# Fitting a nanobody to a PIN domain protein

The surface covered by this nanobody was made of several helices and their adjoining loops, with acidic side chains scattered among hydrophobic ones. It belonged to a putative nucleotide-binding protein from Thermococcaceae that contains a PIN domain.

Target sequence: MKVFLDASFIIYLNVDLPEEDAEKIDALYKRLVENEELYTDPLVLDEVIYVLWKKYRIPYEETIDMLDDIIIPYVSVLPVGLMEYLKARQNILKYGLRPSDALHLAVIENSGIQAIVTEDCDFDDVPVKRIWI

Starting nanobody sequence: EVQLVESGGGVVQPGGSLRLSCAASGFTLSRAINYWYRQAAGIERELIASITNGGLARYVDSVKGRFTISRDNSENTMYLQMNSLRAEDTGLYYCAARRRPSEESPGEKYDYWGQGTLVTVSS

The binder met this surface with all three complementarity-determining regions (CDRs). Residues are numbered sequentially along each chain, not by an antibody scheme. All structures were computed, and the effect of each substitution was inferred from them rather than measured. Each design was built from and compared with the incumbent, the best sequence so far.

## Design 1

Put simply, Gly54 to Asn with Tyr110 to Glu was predicted to make the binder stick far less tightly. Gly54 in CDR2 had grazed target Asp26 and Lys30, while Tyr110 in CDR3 had rested against target Glu62. The variant could not be placed reliably on the target. Repulsion between the two glutamates was plausible, but neither substitution was tested alone.

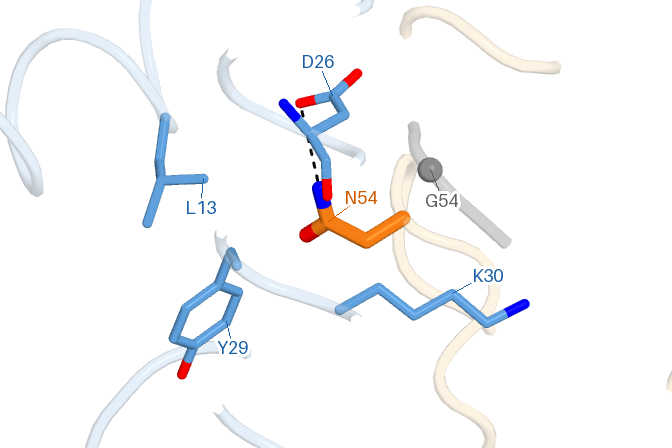
Gly54 to Asn near target Asp26 and Lys30, with the old side chain gray, the new one orange and target residues blue. Each close-up shows one of several predicted models, with close polar atoms joined by dashes; the description keeps to bonds found in a majority of the models.

## Design 2

Pro101 to Ala with Asp111 to Val, both in CDR3, made predicted binding far stronger. Ala101 kept a backbone hydrogen bond to target Asp16 and added one to Asn14, perhaps because alanine has the amide hydrogen that proline lacks. Val111 removed a negative charge from beside target Glu62. Either could have helped, and both were carried into the new incumbent.

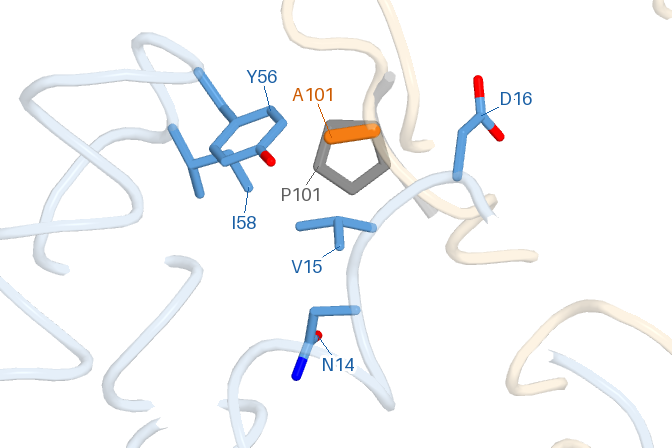
Pro101 to Ala beside target Asn14, Asp16, Tyr56 and Ile58.

## Design 3

Arg58 to Val, it seemed, left computed affinity lower. This CDR2 arginine had held target Asp69 through both a salt bridge and a hydrogen bond to its backbone. Valine still lay against target Pro73 and Tyr74 but could make neither polar contact, which probably explained the loss.

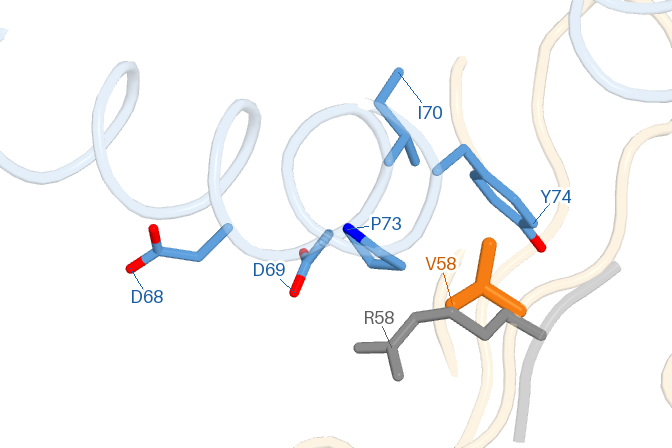
Arg58 to Val beside target Asp69, Pro73 and Tyr74.

## Design 4

Should Arg100 be changed to Leu, the prediction ran, recognition would deteriorate sharply. From CDR3, the arginine had formed a salt bridge with target Asp26 and hydrogen bonds to the backbone of target Tyr12 and Val15. Leucine kept only some of the packing, putting a hydrocarbon where the target offered polar partners.

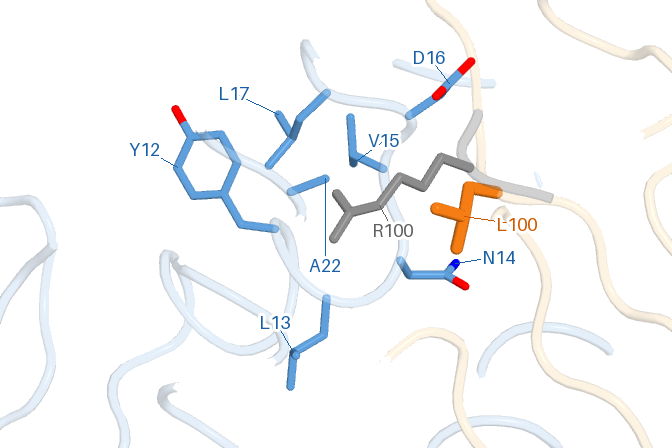
Arg100 to Leu beside target Tyr12 through Leu17 and Ala22.

## Design 5

Relative to the incumbent, Arg100 to Ala made the modelled interaction weaker. Alanine also gave up the arginine's polar contacts, touching only target Val15 and Asp16. It cost less than leucine, suggesting that a small nonpolar group was easier to tolerate here than a bulky one.

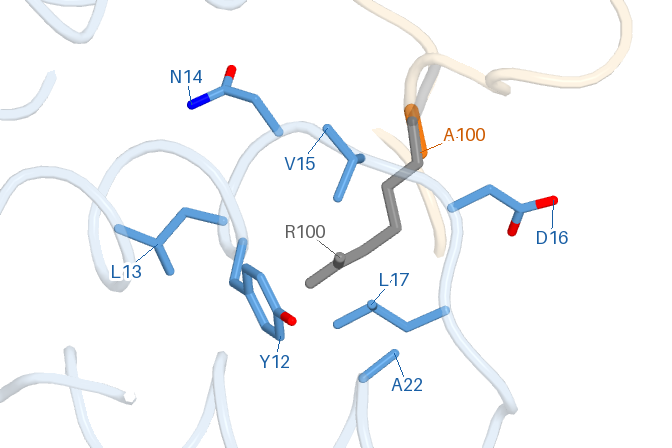
Arg100 to Ala beside target Tyr12 through Leu17 and Ala22.

## Design 6

In short, Asn53 to Pro was predicted to tighten the binder's hold. Proline kept this CDR2 position against target Asp26 but gave up a hydrogen bond to the backbone of target Leu13. Meanwhile, binder Leu56 gained contact with target Tyr29. The ring may have steadied a useful loop shape, and this design became the incumbent.

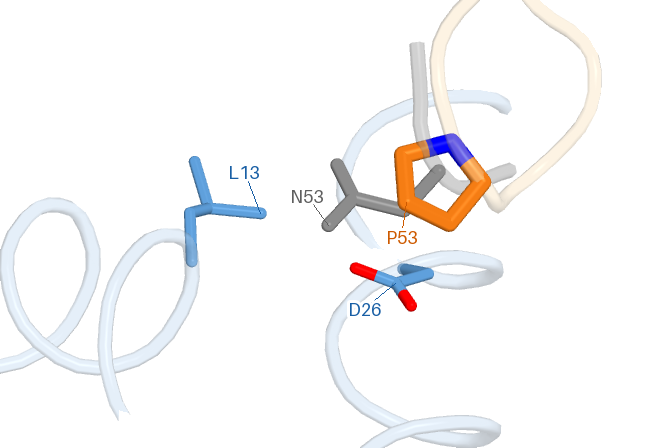
Asn53 to Pro beside target Leu13 and Asp26.

## Design 7

Leu56 to Thr with Arg100 to Val made predicted binding far weaker. Leu56 in CDR2 had covered target Tyr29, Val33 and Tyr74, a hydrophobic patch probably less suited to polar threonine. No dependable complex emerged. Losing Arg100 had already proved costly, so the share due to Thr56 remained unknown.

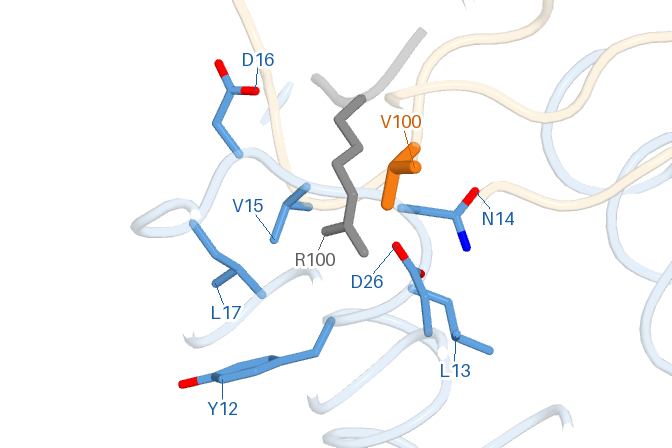
Arg100 to Val, with the variant laid onto the incumbent's pose, near target Tyr12 through Leu17 and Asp26.

## Design 8

Ala101 to His appeared to leave computed affinity far lower. Histidine kept the backbone hydrogen bonds and still lay against target Tyr56 and Ile58. Nearby, binder Arg98 and Arg100 lost some partners and gained others, but the contacts did not clearly explain so large a loss.

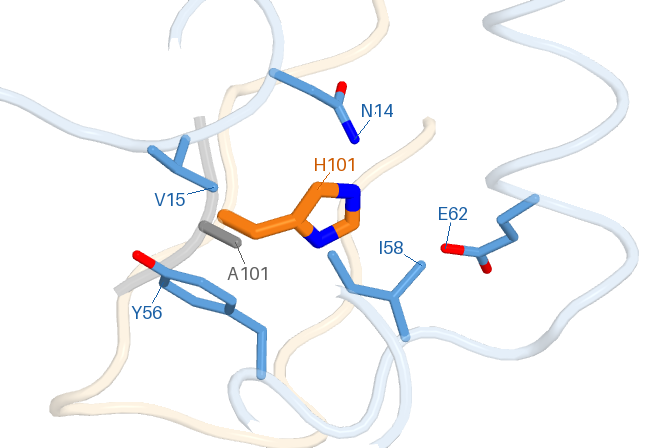
Ala101 to His among target Asn14, Tyr56, Ile58 and Glu62.

## Design 9

With Thr52 to Ile and Val111 to Ile, recognition was expected to deteriorate greatly. Ile52 in CDR2 kept contact with target Ile70 and reached target Tyr29, while binder Leu56 lost that tyrosine and binder Arg58 lost its salt bridge. Position 111 still only brushed target Glu62. Crowding in CDR2 was one possible cause, although the substitutions were not separated.

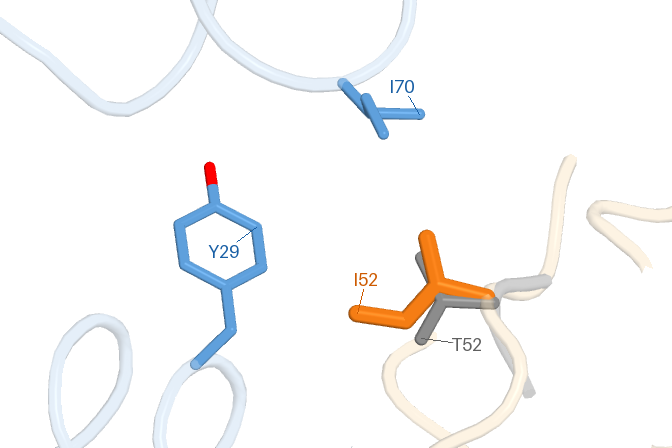
Thr52 to Ile beside target Tyr29 and Ile70.

## Design 10

Compared with the incumbent, Ala101 to Tyr made the modelled interaction neither stronger nor weaker. Tyrosine preserved the backbone hydrogen bonds, reached target Leu52 and hydrogen-bonded to target Glu62. These extra contacts brought no net benefit, so alanine stayed. Tolerance of this large ring argued against bulk alone as the trouble with histidine.

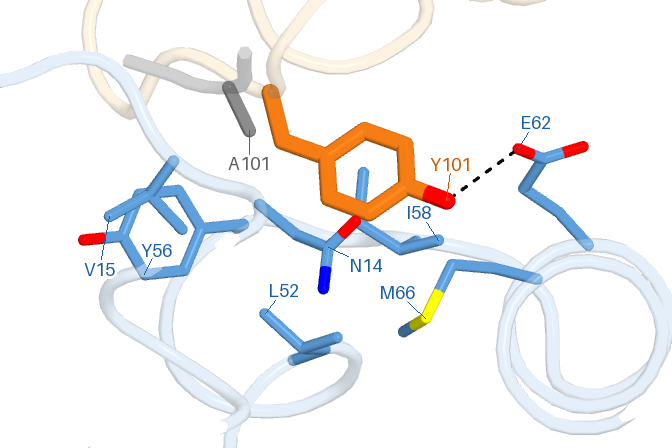
Ala101 to Tyr among target Asn14, Val15, Leu52, Ile58 and Glu62.

## Design 11

Put simply, Ile33 to Phe with Pro53 to Asn was predicted to loosen the binder's hold. In CDR1, Ile33 had touched target Ile70, and phenylalanine extended to target Leu13 and Met66 as well. Asn53 added a hydrogen bond to target Asp26. Despite these additions, undoing the favorable proline may have been costly, and the phenylalanine's own effect was unresolved.

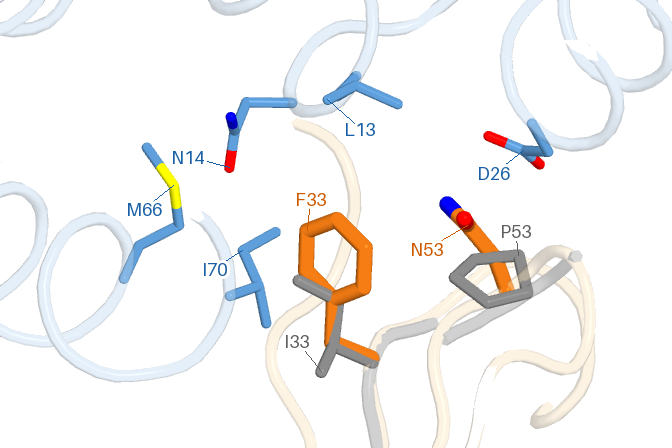
Ile33 to Phe and Pro53 to Asn near target Leu13, Asp26, Met66 and Ile70.

## Design 12

Arg58 to Met made predicted binding weaker. Methionine settled against target Ile70 and Tyr74 but offered no polar link to target Asp69. Since both short valine and long methionine fell behind, arginine's charged, hydrogen-bonding tip seemed to matter more than length alone.

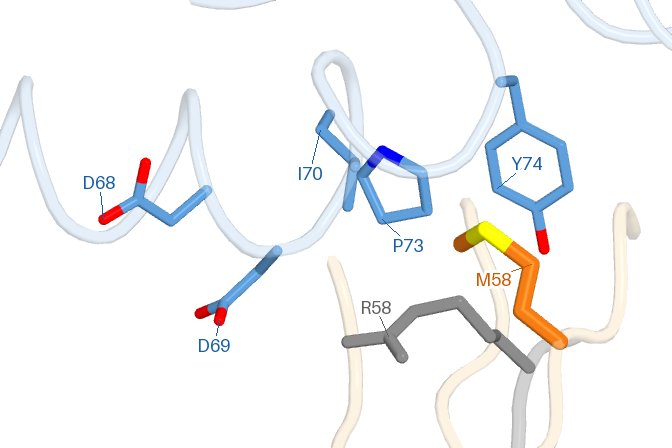
Arg58 to Met beside target Asp69, Ile70 and Tyr74.

## Design 13

Ser50 to Ala seemed to leave computed affinity about where it was. This CDR2 serine had hydrogen-bonded to target Asp69, whereas alanine merely skimmed target Ile70. Binder Arg58 also lost its salt bridge, hinting that its hydrogen bond to the target backbone might be the more valuable link. Serine was retained.

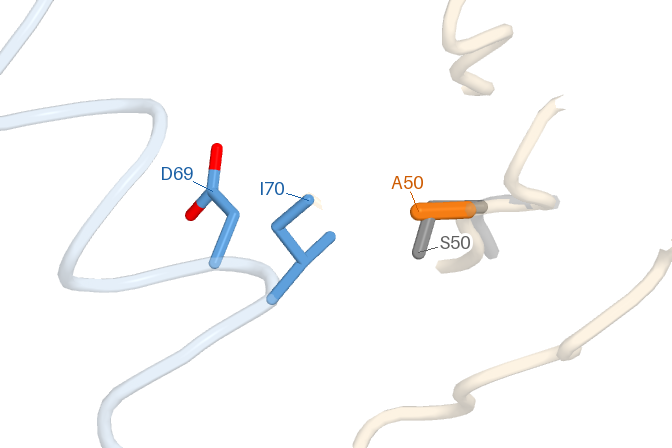
Ser50 to Ala beside target Asp69 and Ile70.

## Design 14

Were Ile33 changed to Leu, recognition would be expected to deteriorate. Both isomers rested on target Ile70, so the local contacts offered no clear explanation. Isoleucine's branching close to the backbone may simply have fitted better.

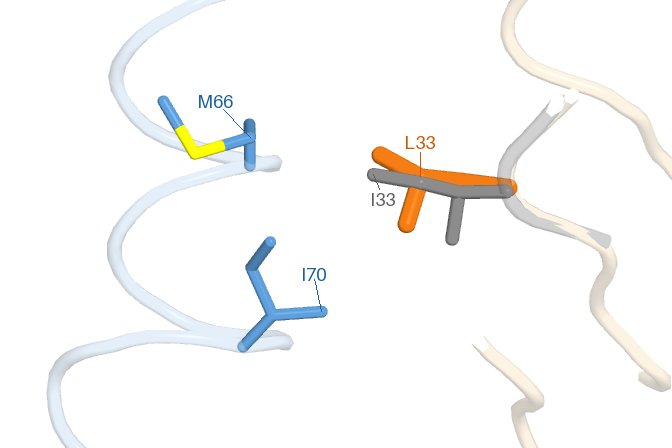
Ile33 to Leu beside target Met66 and Ile70.

## Design 15

Relative to the incumbent, Val111 to Glu weakened the modelled interaction. Valine had scarcely met target Glu62, while glutamate pressed against it and brought negative charge near target Asp65 too. Repulsion was the likely cause, consistent with the gain in Design 2, where an aspartate had left this position.

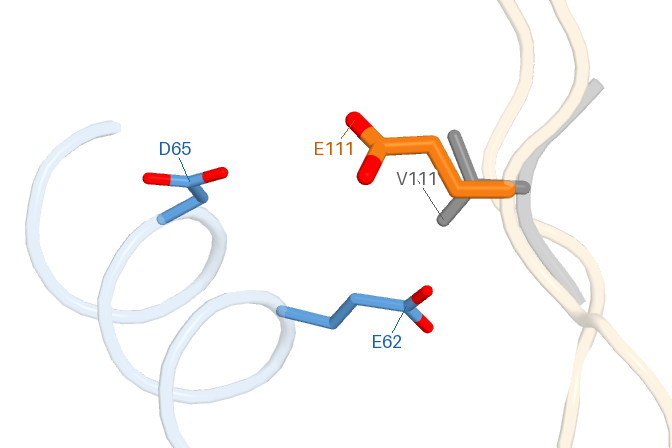
Val111 to Glu beside target Glu62 and Asp65.

## Design 16

In brief, Arg99 to His with Gly107 to Gln was predicted to make the binder stick less tightly. These CDR3 residues had lightly touched target Asn14 and Arg57, respectively, and neither replacement kept a stable contact. Contacts also shifted elsewhere, so an altered loop shape was conceivable, but neither substitution could be singled out.

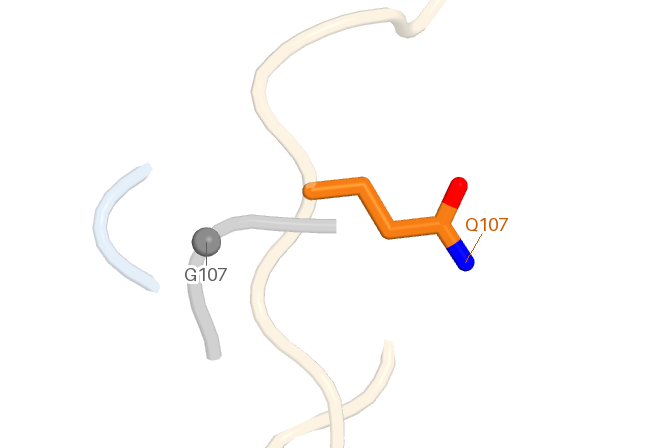
Gly107 to Gln, with no target residue close enough to be drawn.

## Design 17

Tyr35 to Phe with Arg58 to Met made predicted binding weaker. The CDR1 ring, now lacking its hydroxyl, shifted its contact from target Asp69 to Ile70, and Met58 again lacked the polar links to that aspartate. Methionine had been unfavorable alone, so the result said little about Phe35.

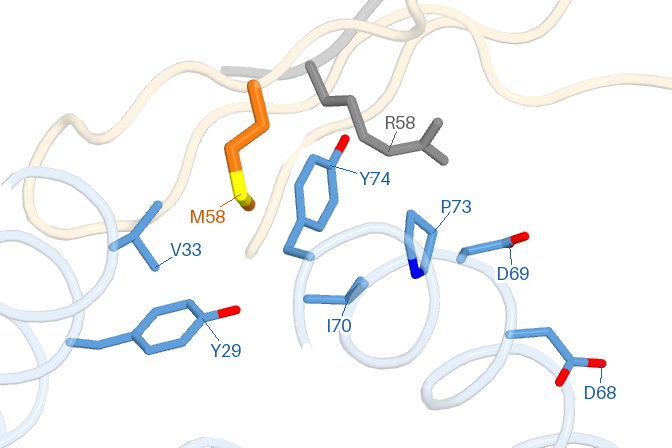
Arg58 to Met near target Asp69, Pro73 and Tyr74.

## Design 18

Tyr110 to Val appeared to leave computed affinity higher. In the incumbent, the tyrosine had leaned on target Ile58, whereas valine only grazed target Glu62. Binder Pro106 gained contact with target Tyr56, suggesting that the smaller side chain let CDR3 settle more favorably. The substitution was kept.

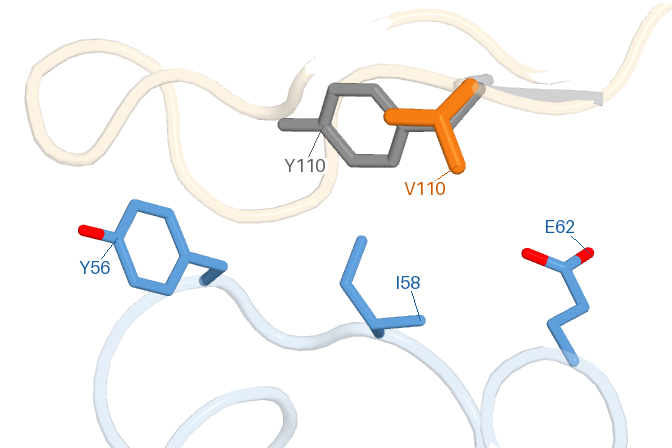
Tyr110 to Val near target Tyr56, Ile58 and Glu62.

## What the target wants from a binder

Design 18 ranked best overall and was predicted to bind far more strongly than the start, with a confidently modelled interface. It carried Asn53 to Pro, Pro101 to Ala, Tyr110 to Val and Asp111 to Val.

Final nanobody sequence: EVQLVESGGGVVQPGGSLRLSCAASGFTLSRAINYWYRQAAGIERELIASITPGGLARYVDSVKGRFTISRDNSENTMYLQMNSLRAEDTGLYYCAARRRASEESPGEKVVYWGQGTLVTVSS

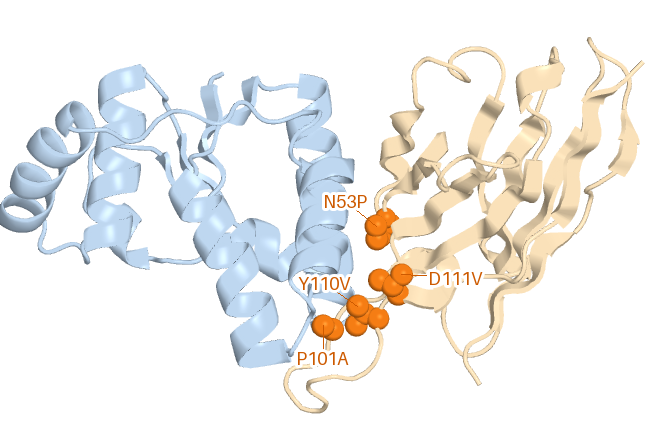
The final complex, with the target pale blue, the binder pale orange and the side chains that differ from the start as orange spheres.

The predictions favored two arginine anchors on the binder: Arg100 against target Asp26 and the backbone of Tyr12 and Val15, and Arg58 against target Asp69. Every nonpolar replacement of either ranked lower. Hydrophobic support came from binder Ile33 on target Ile70, where isoleucine was preferred to leucine, and binder Leu56 on target Tyr29, Val33 and Tyr74.

Elsewhere on the binder, the predictions favored proline at 53, valine over tyrosine at 110, and an uncharged residue such as valine at 111. At 101, which paired with the target's backbone, alanine and tyrosine served about equally but histidine did poorly. The predictions argued against placing acidic side chains near target Glu62 and Asp65, and against enlarging a side chain merely to add contacts.